# Designing a minibinder for V-type ATP synthase subunit F

How can a small helical protein cover a broad hydrophobic surface while also satisfying the exposed backbone and charged side chains around it? That was the problem posed by this site on subunit F of a bacterial V-type ATP synthase.

The target sequence: MGNNSYKLAIVGTKDQILGFTALGMTAIAVNDFETAREKILGLVSSNVEGASGEMRKEYAIIFVMEEYARQLGKDDYKKINKEALPAVIPIPGIKGSTGYGRERVKKMVEQAVGSDIFG

The starting binder, of 69 residues: GLEELKRLKSYMETAAEKMYERLEERLKASPPNSEKHKVLLQAGAQLIRMVDGFLAFLSAMIAEEEANS

Here is the predicted structure of the unmutated complex.
Amino acid sequence: MGNNSYKLAIVGTKDQILGFTALGMTAIAVNDFETAREKILGLVSSNVEGASGEMRKEYAIIFVMEEYARQLGKDDYKKINKEALPAVIPIPGIKGSTGYGRERVKKMVEQAVGSDIFG
Amino acid sequence: GLEELKRLKSYMETAAEKMYERLEERLKASPPNSEKHKVLLQAGAQLIRMVDGFLAFLSAMIAEEEANS
């Protein structure tokens, strides 16, 4: 990878994930839980060669629409949680939002790097 | 068309906010000095740049369509 950046992914129905391909995410369209499960576990287990030649996780975050995430079982979570990465993050339905999430994440990033890197 | 661009922009804004909210939760739950926390911060910065760039692009397309209507 050019700058050692991990990738981001989203798993959901075609309508839910359509615009995320344009963002540069790996967008995985599914229409049933069994397929979603297979794709999520595949993304979790995906490795790429890192800058030092060691294998590392391809993805930092896998966003999963909550309707599929809540169907994952105990054994699925054992596989997901075997390693610290990637984070499988359920996204609730796209209604109702505080509107403050971007700013809070931005501030956490800025505090960590000590500067305003977003312009 | 114009209405489709506006619907896409609104949808992406809402979806991104849900992503930000859930990512913030994971950042708060992760140990600040951990490799996981550092990677999630980098991923968050990447997400902000990707979303901001695409929303700016959609806004420009919407403005162009409105000017030509």

The binder laid two helices against the target. Each variant made one change to the template, meaning the best design up to that point. All structures and binding outcomes came from a structure prediction model, and none was measured.

1. The change p.Glu21Asn shortened and neutralized a glutamate on the binder's first helix that hydrogen-bonded to target Ser97 and Thr98. It was expected to reduce affinity. Asn21 bonded to target Arg104 instead, and binder Glu17 lost its bond to the backbone of target Arg102. Asparagine was probably too short to hold the loop, and contacts gained elsewhere did not compensate, so Glu21 stayed.

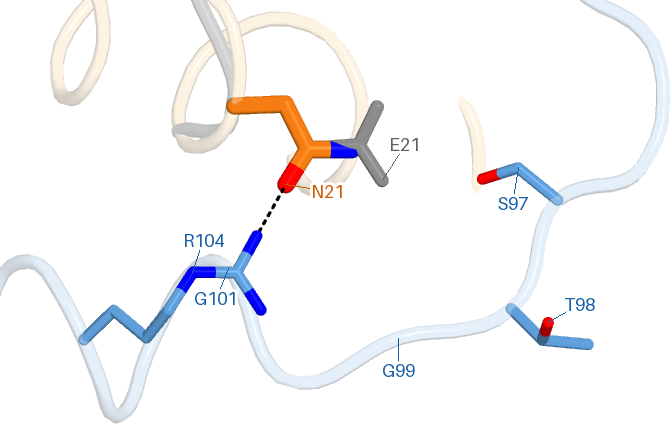
The p.Glu21Asn site, with the old side chain in gray, the new one in orange, and target residues including Ser97, Thr98 and Arg104 in blue. The close-ups each come from a single predicted structure, whose polar contacts are dashed; the discussion ignores those that don't recur across predictions.

2. In p.Leu23Pro, proline replaced a first-helix leucine that rested against target Ile61. This was predicted to destabilize the complex severely, and was dropped. The variant could not be placed reliably, so its contacts were unknown. Proline lacks the amide hydrogen that a helix needs, and may have distorted this whole stretch of the interface.

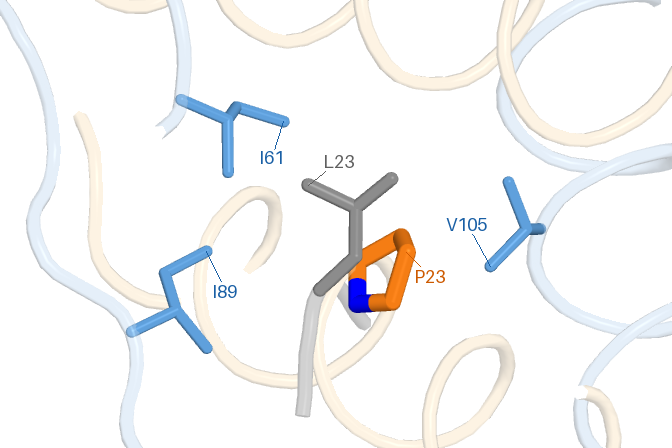
The p.Leu23Pro variant laid onto the template's pose, beside target Ile61, Ile89 and Val105.

3. On the second helix, p.Val39Arg replaced a valine nestled among target Tyr6, Ala60 and Leu85. A large reduction in affinity was expected, so valine remained. Arginine still met Tyr6 and Leu85 but not Ala60, and binder Leu23 and Lys36 lost their packing too. A long, charged side chain probably fitted this nonpolar recess poorly and disturbed nearby contacts.

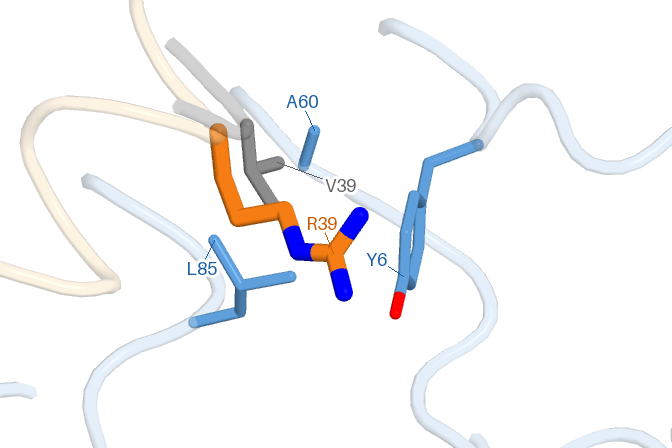
The change p.Val39Arg among target Tyr6, Ala60 and Leu85.

4. With p.Arg22Ile, isoleucine replaced an arginine that lay along target Ile89, Pro90 and Pro92 and hydrogen-bonded to the Pro90 backbone. The complex was predicted to be strongly destabilized, and arginine was retained. No trustworthy binding arrangement emerged. Isoleucine's short reach and lack of a side-chain hydrogen-bond donor offered a plausible explanation.

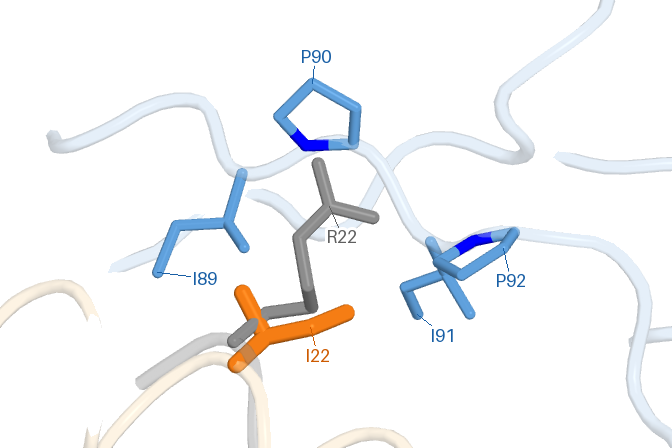
The change p.Arg22Ile beside the target stretch from Ile89 to Pro92.

5. The variant p.Met19Leu altered a methionine surrounded by target Phe20, Met25, Phe63 and Ile91. It was expected to reduce affinity sharply and was set aside. Leucine kept the other partners but lost Met25, while binder Tyr11 and Lys18 also lost packing. This pocket seemed to need methionine's length and flexibility as well as its hydrophobicity.

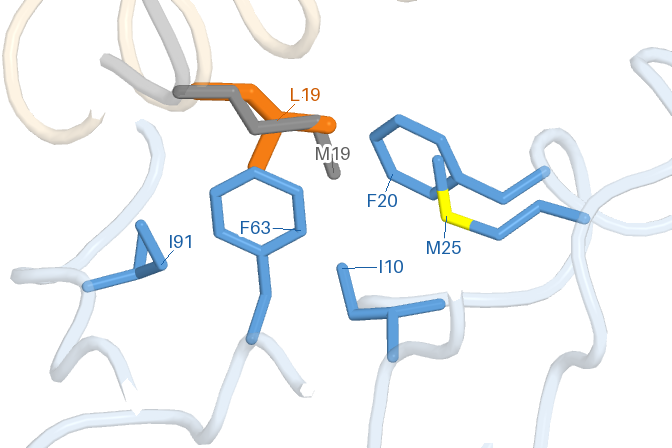
The change p.Met19Leu amid target Ile10, Phe20, Met25, Phe63 and Ile91.

6. Next, p.Lys28Ile replaced a lysine that only grazed target Met108. Predicted to stabilize the complex, this variant became the template. Isoleucine made equally marginal contact, and binder Glu17 lost its bond to the backbone of target Arg102, so the contacts did not explain the gain.

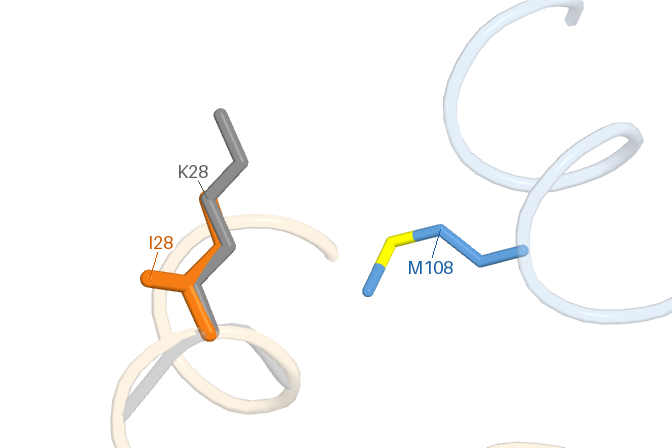
The change p.Lys28Ile near target Met108.

7. Early in the first helix, p.Leu8Ile altered a leucine that brushed target Gly19. The change was expected to reduce affinity and was not kept. Isoleucine had no consistent target partner, although binder Lys18 gained contact with target Ile94. Branching close to the backbone may have suited the helix less well.

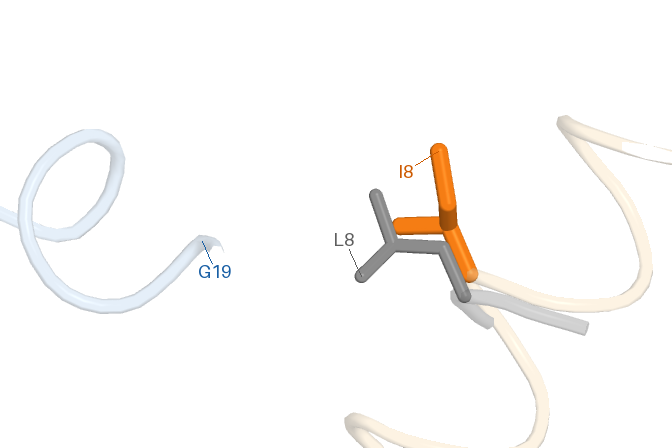
The change p.Leu8Ile near target Gly19.

8. The change p.Lys36Ile replaced a second-helix lysine lying against target Ala84. It was predicted to destabilize the complex, so lysine stayed. Isoleucine touched both Ala84 and Leu85 of the target, and further contacts appeared elsewhere. These additions left the result unexplained, a reminder that more contact need not mean better predicted binding.

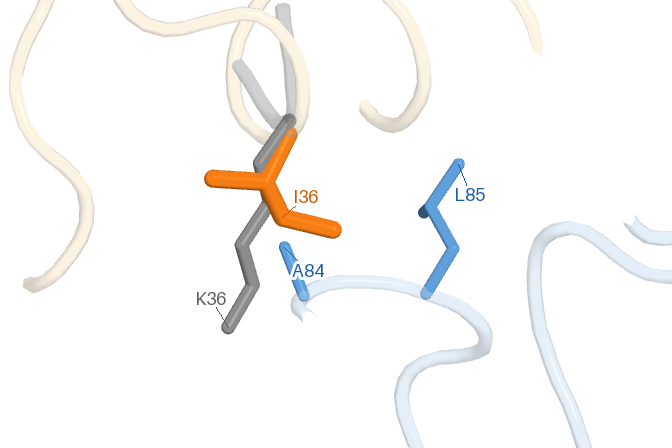
The change p.Lys36Ile beside target Ala84 and Leu85.

9. In p.Lys18Asn, asparagine replaced a lysine that touched target Pro92 and hydrogen-bonded to the backbone of target Lys95 and Gly96. This was expected to enhance affinity, and it joined Ile28 in the template. Asn18 kept the Pro92 contact without those bonds, while binder Glu21 gained packing against target Ser97 and hydrogen bonds to target Thr98. The shorter residue may have let the target loop settle against Glu21.

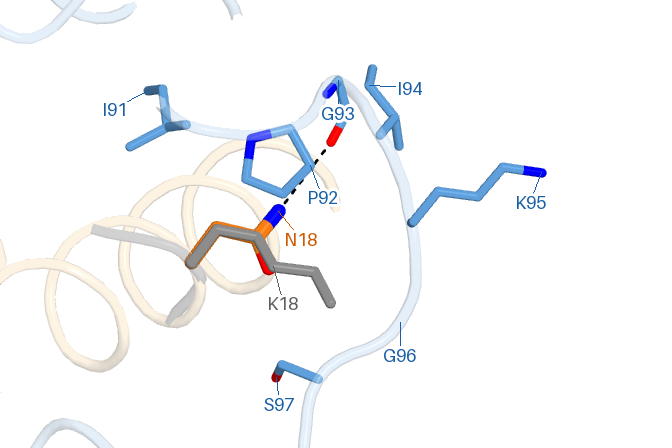
The change p.Lys18Asn along the target segment from Ile91 to Ser97.

10. The variant p.Arg49Lys kept the positive charge of a residue that skimmed target Ile117. Affinity was expected to remain about the same, and the template stood. Lysine bonded to the Ile117 backbone and leaned on target Phe118, but these contacts near the target's chain end may have been too mobile to matter.

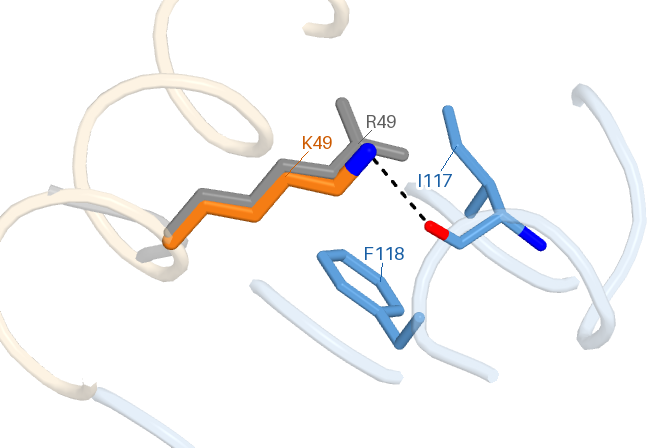
The change p.Arg49Lys beside target Ile117 and Phe118.

11. With p.Gln42Glu, a negative charge went onto a side chain that had no lasting target contact. The predicted stability of the complex was essentially unchanged, so glutamine remained. Glutamate found no steady partner either, which probably explained the indifference.

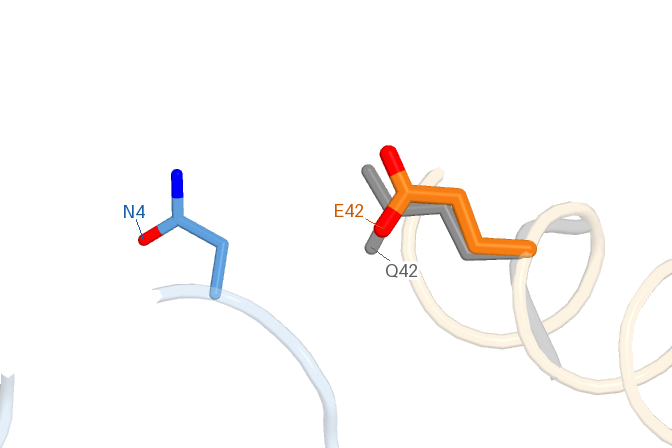
The change p.Gln42Glu, shown with target Asn4.

12. The change p.Ala15Met lengthened a small first-helix residue that touched target Phe20. It was predicted to stabilize the complex and was carried forward with Asn18 and Ile28. Methionine kept Phe20 and also reached target Met65. Its flexible chain probably filled hydrophobic space that alanine had left empty.

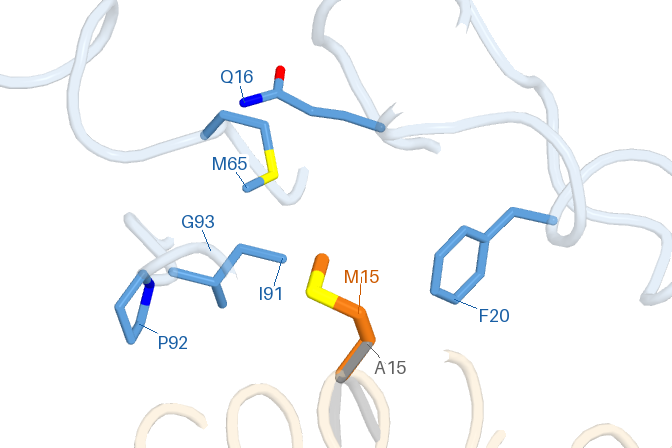
The change p.Ala15Met among target residues including Phe20, Met65 and Ile91.

13. In p.Val51Ile, a valine resting on target Leu23 grew by one carbon. No appreciable effect on affinity was expected, and valine was kept. Isoleucine met the same partner, suggesting that the extra carbon found little to fill.

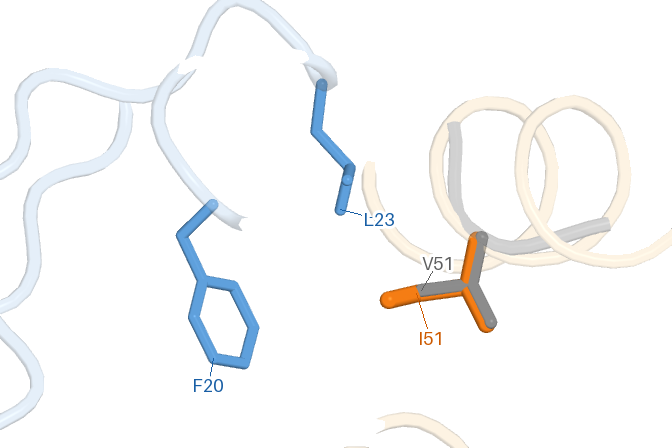
The change p.Val51Ile near target Phe20 and Leu23.

14. The change p.Arg49Lys recurred on the template carrying Met15, where the arginine lightly touched target Ile117 and Phe118. It was predicted neither to stabilize nor to destabilize the complex, and was again left out. Lysine lay against Phe118, but either long, basic residue apparently served at this edge.

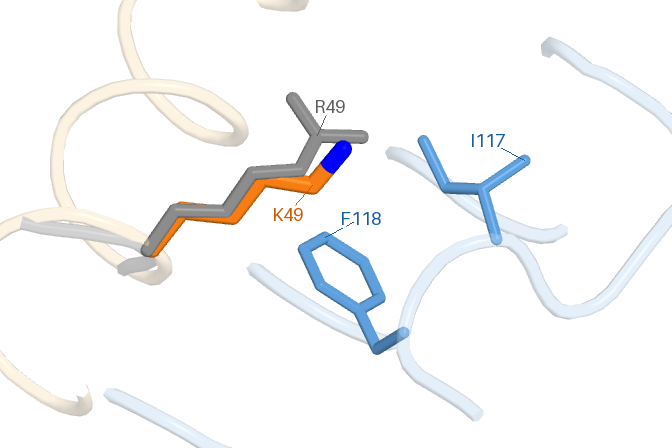
The change p.Arg49Lys on the later template, with target Ile117 and Phe118.

15. The variant p.Arg26Phe put a ring in place of an arginine that bonded to the backbone of target Val88 and touched target Ile89. Expected affinity hardly moved, and arginine stayed. Phenylalanine spread across target Ala87, Val88, Ile89 and Pro90, so broader packing may have offset the lost hydrogen bond.

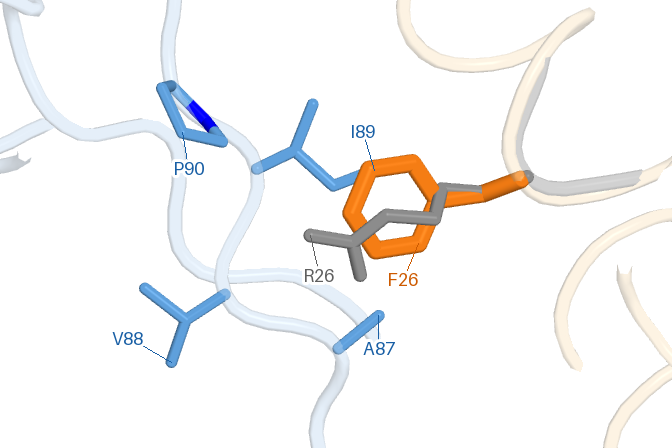
The change p.Arg26Phe along target Ala87, Val88, Ile89 and Pro90.

16. In p.Glu17Leu, leucine replaced a glutamate that touched target Gly99 and bonded to the backbone of target Gly101. The complex was predicted to be about as stable as before, leaving the template unaltered. Leucine kept only Gly99, and binder Glu21 lost its bond to the backbone of target Thr98. New packing of binder Leu8 and Leu27 against target Leu18 and Val105, respectively, perhaps balanced these losses.

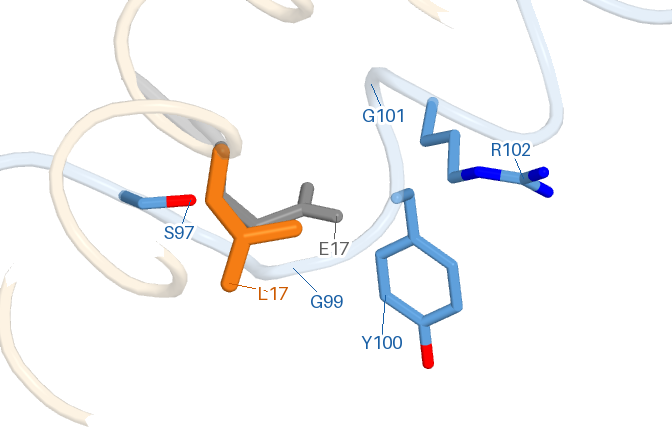
The change p.Glu17Leu near target residues including Gly99, Gly101 and Arg102.

The best design overall was p.Ala15Met/p.Lys18Asn/p.Lys28Ile, a combination expected to enhance affinity greatly over the starting binder.

Its sequence: GLEELKRLKSYMETMAENMYERLEERLIASPPNSEKHKVLLQAGAQLIRMVDGFLAFLSAMIAEEEANS

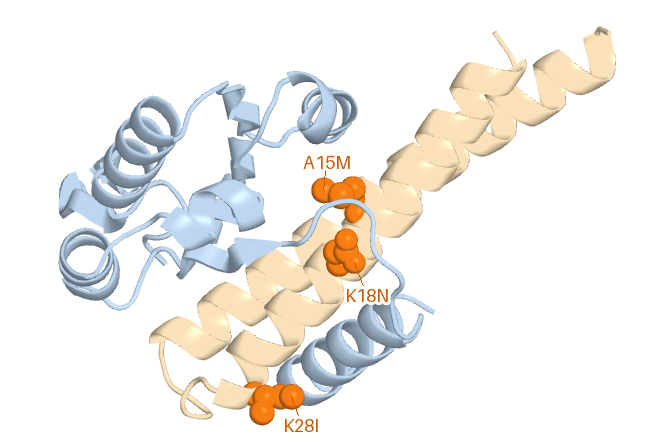
The final complex, with the target in pale blue, the binder in pale orange, and the side chains from p.Ala15Met/p.Lys18Asn/p.Lys28Ile as orange spheres.

What, then, did this target want? At the hydrophobic center around target Phe20, the predictions favored long, flexible methionines at binder positions 15 and 19. They also favored compact, nonpolar Val39 against target Tyr6, Ala60 and Leu85. Binder Met12, Leu40, Leu41, Leu47, Ile48, Met50 and Phe54 extended the modelled packing, although none was varied.

Around that center, the predictions favored polar binder residues of suitable reach: a short Asn18 beside target Pro92, Glu21 at target Ser97 and Thr98, and Arg22, which bonded to the backbone of target Pro90 and finally also paired with target Glu66. Binder Ile28, Leu8 and Lys36 were preferred for less evident reasons, while positions 17, 26, 42, 49 and 51 tolerated the changes tried. The predictions argued against proline within the first helix, a bulky charge at position 39, and shorter side chains at positions 19, 21 and 22.